Q: What is the target, and where does the binder sit on it?

A: It is a CULT domain-containing protein from Desulfonatronovibrio, possibly just one domain of it. The binder, a nanobody, covers two strands, the turn between them and a neighbouring patch of aromatic residues. All structures and outcomes here come from computer prediction, and none has been measured in the laboratory.

Q: The target sequence is: MFKTDPSSGSAAESATKNKNQEFTPEDYLICKACSTIITSESLAASINDSHRHVFVNPHGLVFEVRCFSKAMNISGLGPVTSEFSWFPGYSWQAVICAVCDTHLGWSYQSADNEVFFGFISDRLIARSKN

The starting nanobody is: QVQLVESGGGLVQAGDSLRLSCAASGRTFSISVMAWFRQAPGKEREFVAAINLRDGNTYYADSVRGRFTISKDNAKNTVNLRMNSLKSEDTAIYYCAAVEGPGSSSSDLAPGRIYWGQGTQVTVSS

Which residues meet?

A: Numbering runs sequentially along each chain, not by an antibody scheme. The target offers the strands and turn from V54 to F63, plus a patch including F84, W86 and W92. The nanobody's CDR3 reaches both, while CDR1, CDR2 and the framework meet the strands and turn. Swaps always refer to the nanobody.

Q: What do V33I and I114W do together?

A: V33 in CDR1 rests against the target's P58, H59 and G60, and I114 in CDR3 against its F55 and W86. The mutant is predicted to be strongly deleterious. The model cannot place it reliably. Both swaps add bulk, so crowding is plausible, but neither can be singled out. The starting sequence remains the working design.

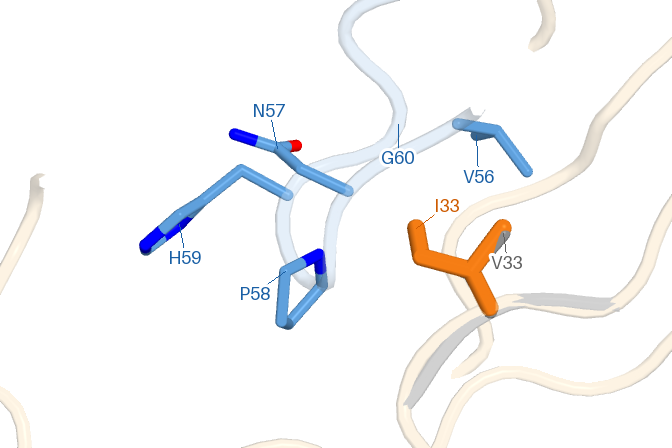
V33I laid onto the earlier pose near target residues V56 to G60, with the old side chain gray, the new one orange and the target blue. In every panel, a dashed line is a polar contact in that particular model; a bond that most other predictions lack is treated as absent in the text.

Q: And S106N with S107I?

A: In CDR3, S106 hydrogen-bonds to the target's H59 through both backbone and side chain, while S107 only grazes it. This pair is predicted to impair binding and is dropped. I107 gains a backbone bond to H59, but N106 holds no lasting contact, and the nanobody's A110 loses its backbone bond to the target's N57. The loop probably shifts from its seat.

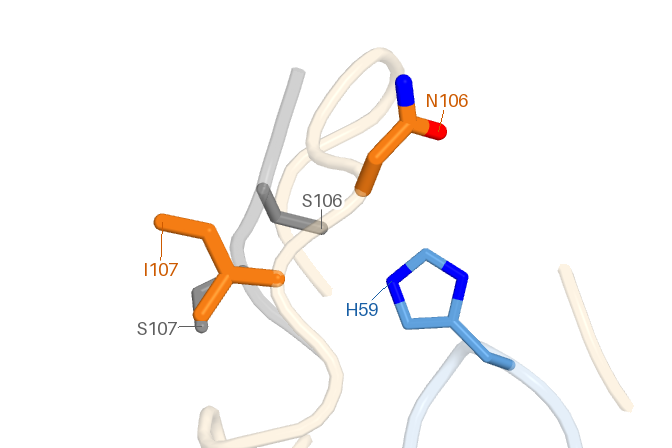
S106N and S107I beside the target's H59.

Q: What about Y59F, L109F and G112L?

A: Y59 in CDR2 lies on the target's G60. In CDR3, L109 touches the target's A94 and H103 and has a backbone bond to its W106, while G112 has one to its W86. The combination is predicted to be very harmful and is discarded. No dependable pose emerges. Leucine may not fit where glycine brings the backbone close to W86, though any of the swaps could contribute.

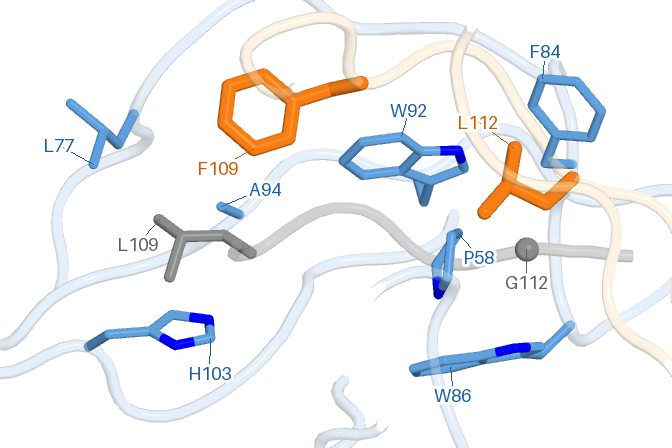
L109F and G112L laid onto the earlier pose, among target residues including F84, W86, A94 and H103.

Q: How does E100Y fare alone?

A: E100 in CDR3 leans on the target's F84. The swap is predicted to impair binding severely, so glutamate stays. Y100 only brushes the target's P58 and F84, and the nanobody's S32 gains contact with P58. A rigid ring may be unable to lie along F84 as the flexible glutamate does, although the contacts hardly explain so large a loss.

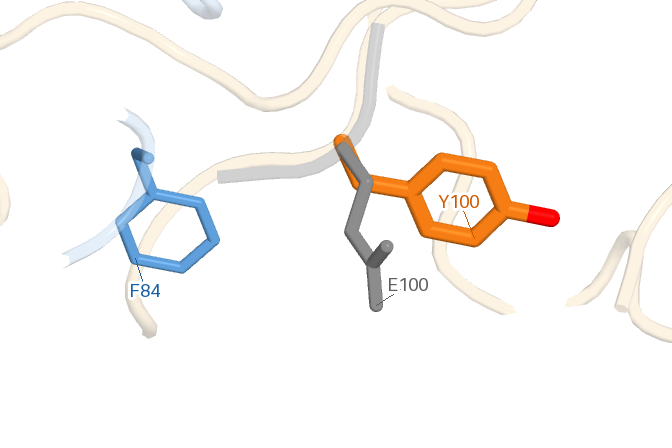
E100Y beside the target's F84.

Q: What happens with D108L and L109F?

A: D108 in CDR3 touches the target's L61 and bonds through its backbone to N57. L109 sits against the target's A94 and H103, with its backbone bond to W106. The pair is predicted to be beneficial and becomes the working design. Both backbone bonds survive, L108 adds contact with the target's H59, and F109 reaches its L77 while keeping H103. Leucine probably suits the greasy L61 better than a charged side chain does, though the credit is shared. Evidently L109F alone need not have spoiled the earlier triple mutant.

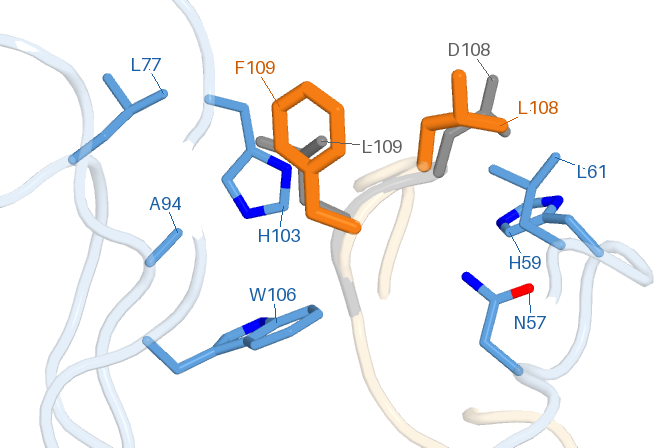
D108L and L109F with the target's N57, H59, L61, L77, A94, H103 and W106.

Q: What about P102G with G112N?

A: P102 in CDR3 rests on the target's F84, and G112 makes the backbone bond to its W86. This mutant is predicted to be highly deleterious and is set aside. Its placement is uncertain. Removing proline may loosen the loop, and position 112 may lack room for a side chain, as with leucine, but neither effect is isolated.

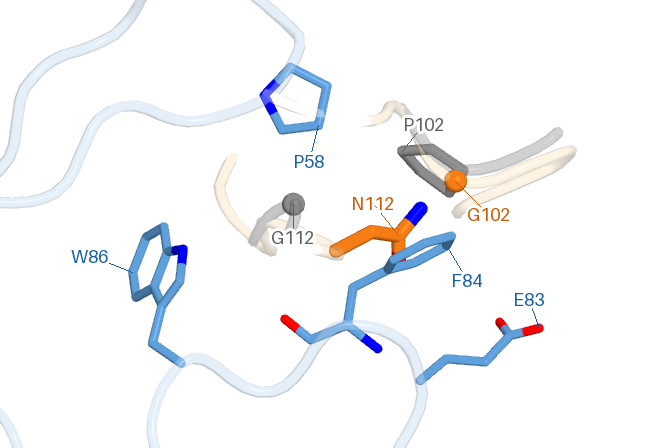
P102G and G112N laid onto the earlier pose near the target's P58, E83, F84 and W86.

Q: And V33S?

A: V33 still lies against the target's turn at P58, H59 and G60. Serine is predicted to improve binding, and it joins the working design. S33 hydrogen-bonds to the backbone of the target's N57. The nanobody's S32, A35 and A50 also gain contacts with the target's P58, V56 and G60, respectively. A smaller, polar side chain seems to let the surfaces settle closer while satisfying a backbone group.

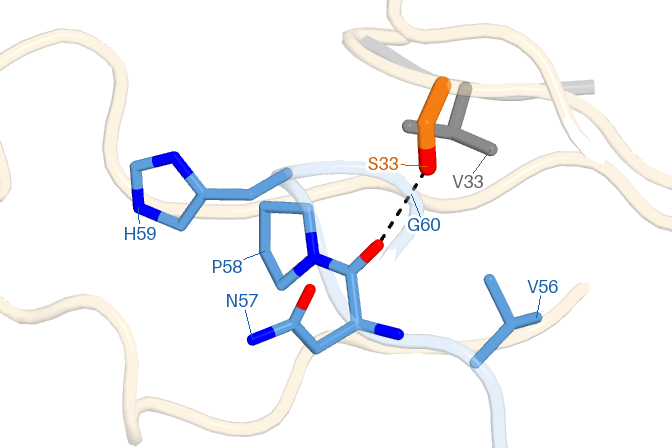
V33S beside target residues V56 to G60.

Q: What does P111S do?

A: P111 in CDR3 nestles among the target's F84, W86 and W92. The swap is predicted to be harmful, and proline is retained. S111 hydrogen-bonds to the target's W86 and F84 backbone, but it no longer packs against F84, and neither does the nanobody's R113. The new bonds apparently cannot replace a rigid, nonpolar ring in an aromatic pocket.

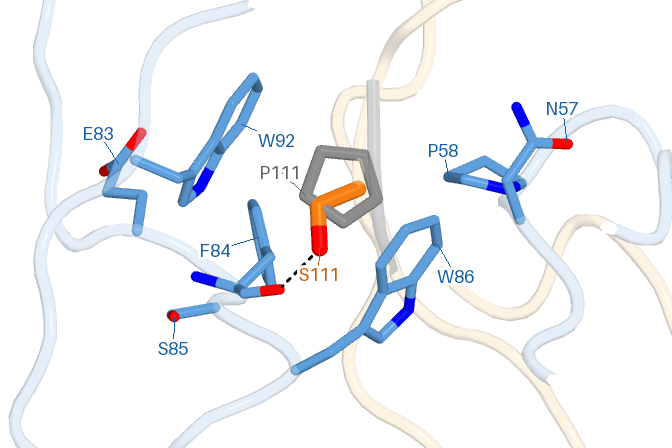
P111S among target residues including F84, W86 and W92.

Q: How about S32R, A110I and R113Y?

A: S32 in CDR1 touches the target's P58 and hydrogen-bonds to its backbone. In CDR3, A110 has a backbone bond to the target's N57, and R113 lies on its F84. Together the swaps are predicted to be helpful, and all enter the working design. R32 loses the hydrogen bond but stays against P58, which the nanobody's S33 now touches too. I110 keeps its bond and contacts the target's P58 and W92, while Y113 both rests on F84 and bonds to its backbone. Fuller coverage of these rings likely helps, though each swap's share is unknown.

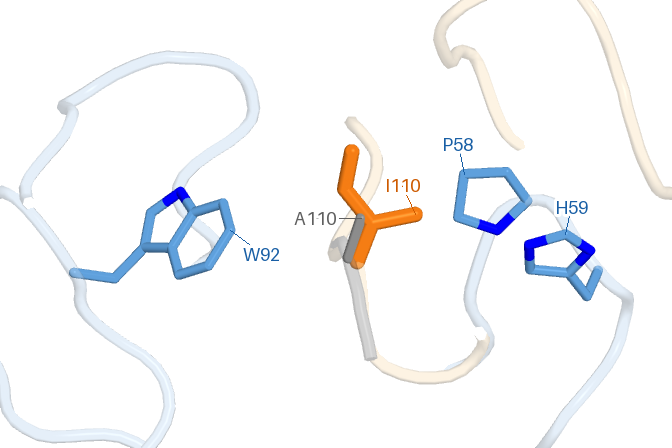
A110I with the target's P58, H59 and W92.

Q: What about I114Y by itself?

A: I114 sits against the target's F55 and W86. Tyrosine is predicted to impair binding and is not kept. Y114 leaves both rings for the target's V56, touching it and bonding to its backbone. Framework and CDR2 contacts reshuffle along the strands, and the nanobody's E100 loses the target's F84. The larger side chain probably cannot occupy isoleucine's niche and nudges the whole nanobody.

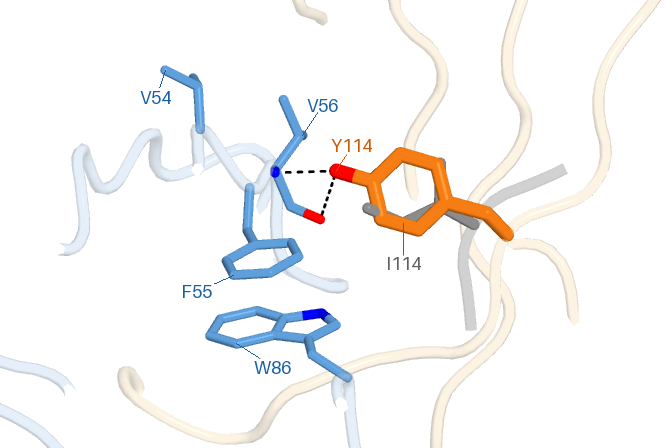
I114Y with the target's V54, F55, V56 and W86.

Q: And R32V, S33N and G101S?

A: R32 and S33 both touch the target's P58, and S33 bonds to its N57 backbone. G101 in CDR3 only skims the target's P58 and F84. The mutant is predicted to be strongly deleterious, so the working design stands. The model finds no convincing arrangement. Asparagine may be too large where serine outdid valine, but the other swaps cloud that reading.

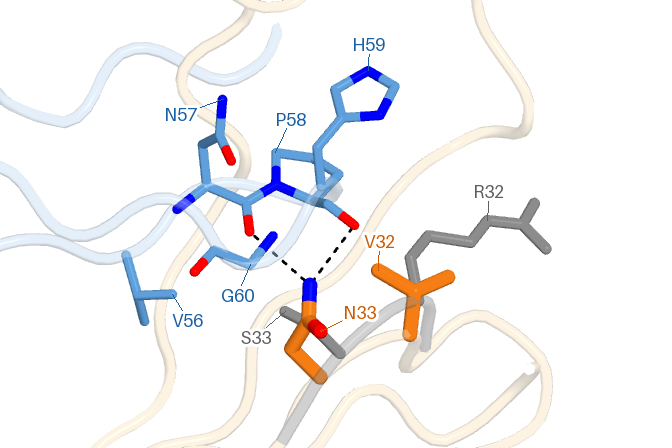
R32V and S33N near target residues V56 to G60.

Q: What comes of E100W, S107N and P111Y?

A: E100 touches the target's F84, S107 now has a backbone bond to its H59, and P111 fills the pocket of F84, W86 and W92. This set is predicted to impair binding greatly and is rejected. No trustworthy complex results. Large rings at 100 and 111 could crowd the aromatic patch, consistent with the earlier losses on changing either position alone.

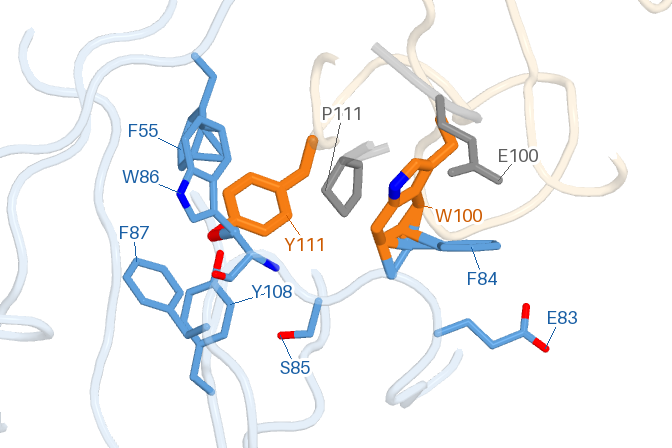
E100W and P111Y near target residues including F55, F84 and W86.

Q: What about R32V, R54L and L108Q?

A: R32 rests on the target's P58, and R54 in CDR2 has no persistent contact. L108 covers the target's H59 and L61 and has a backbone bond to N57. The trio is predicted to be harmful and is left behind. V32 still touches P58, and L54 stays clear of the target. Q108 keeps N57 and L61 but gives up H59. The nanobody's F109 gains the target's W92, but its S33 and I110 lose P58, and E100 loses F84. A polar residue at 108 may cover the turn less well, as aspartate did, though the cause is not isolated.

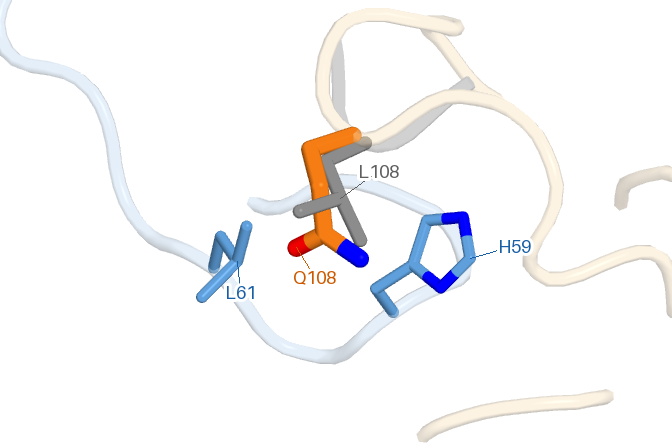
L108Q with the target's H59 and L61.

Q: How does A35L turn out?

A: A35 in CDR1 touches the target's V56. Leucine is predicted to be deleterious, so alanine remains. L35 still meets V56, but the nanobody's S33 trades its bond to the target's N57 for bonds to the P58 and G60 backbone. The nanobody's N52 adds a bond to the target's H59, while F37 loses the target's V54. The extra bulk probably wedges the surfaces out of register.

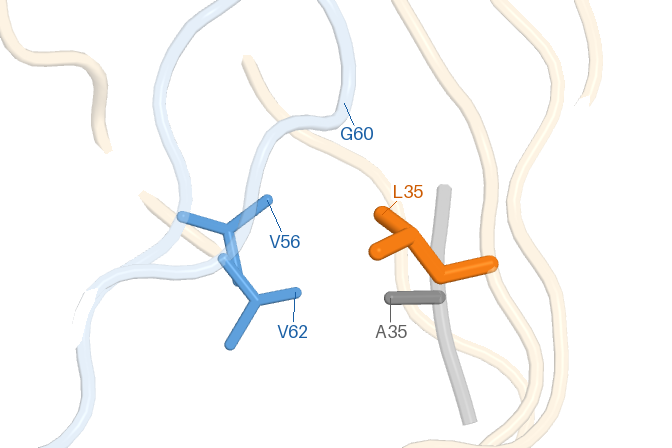
A35L with the target's V56, G60 and V62.

Q: And S106G with I114R?

A: S106 has a backbone bond to the target's H59, and I114 lies against its F55 and W86. The pair is predicted to be very harmful and is not adopted. The nanobody has no well-defined position. Glycine may slacken the loop, and a long, charged arginine may suit isoleucine's nonpolar niche poorly, but the two effects cannot be separated.

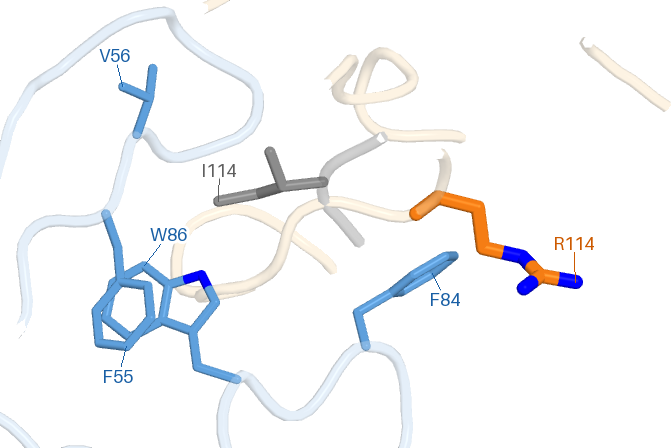
I114R near the target's F55, V56, F84 and W86.

Q: What about Y59H, P111S and Y113P?

A: The nanobody's Y59 covers the target's G60 and L61. P111 sits among the target's F84, W86 and W92, and Y113 touches F84 and bonds to its backbone. These swaps are predicted to impair binding sharply and are dropped. The new histidine scarcely reaches G60 and L61. S111 bonds to the F84 backbone but packs only against W86, and P113 touches F84 without the bond. The nanobody's S33 and E100 also lose the target's P58 and F84, respectively. P111S was already unfavorable alone, and the other swaps probably deepen the loss.

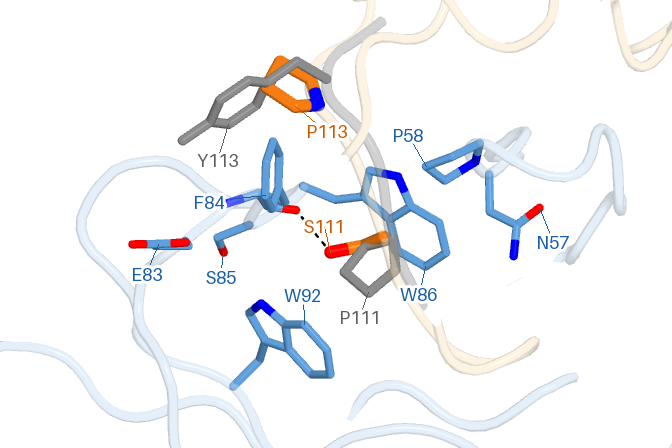
P111S and Y113P among target residues including F84, W86 and W92.

Q: Which design comes out best overall?

A: The working design carrying S32R, V33S, D108L, L109F, A110I and R113Y. It is predicted to bind far better than the start, and its interface is modelled with confidence. Its sequence is: QVQLVESGGGLVQAGDSLRLSCAASGRTFSIRSMAWFRQAPGKEREFVAAINLRDGNTYYADSVRGRFTISKDNAKNTVNLRMNSLKSEDTAIYYCAAVEGPGSSSSLFIPGYIYWGQGTQVTVSS

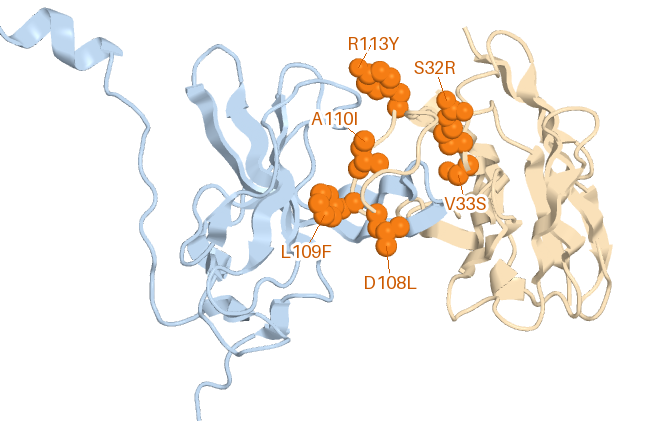
The final complex, with the target pale blue, the nanobody pale orange and the side chains that differ from the start as orange spheres.

Q: So what does this target want from a binder?

A: The predictions favor a CDR3 whose backbone hydrogen-bonds to the target's N57, H59, W86 and W106, with nonpolar side chains filling in around those bonds. On the nanobody, that means leucine at 108, phenylalanine at 109, isoleucine at 110 and tyrosine at 113, all of which arrived in combinations. Single swaps support E100 beside the target's F84, P111 in the aromatic pocket and I114 against the target's F55 and W86. They also favor small residues facing the strands and turn, with serine at 33 and alanine at 35. The framework's F37 and F47 cover the target's V54, V56 and V62.

The predictions disfavor added bulk at nanobody positions 35, 100 and 114, and trading snug nonpolar contact for extra hydrogen bonds. Replacing G112 or S106 also looks risky, though that evidence comes only from combined swaps.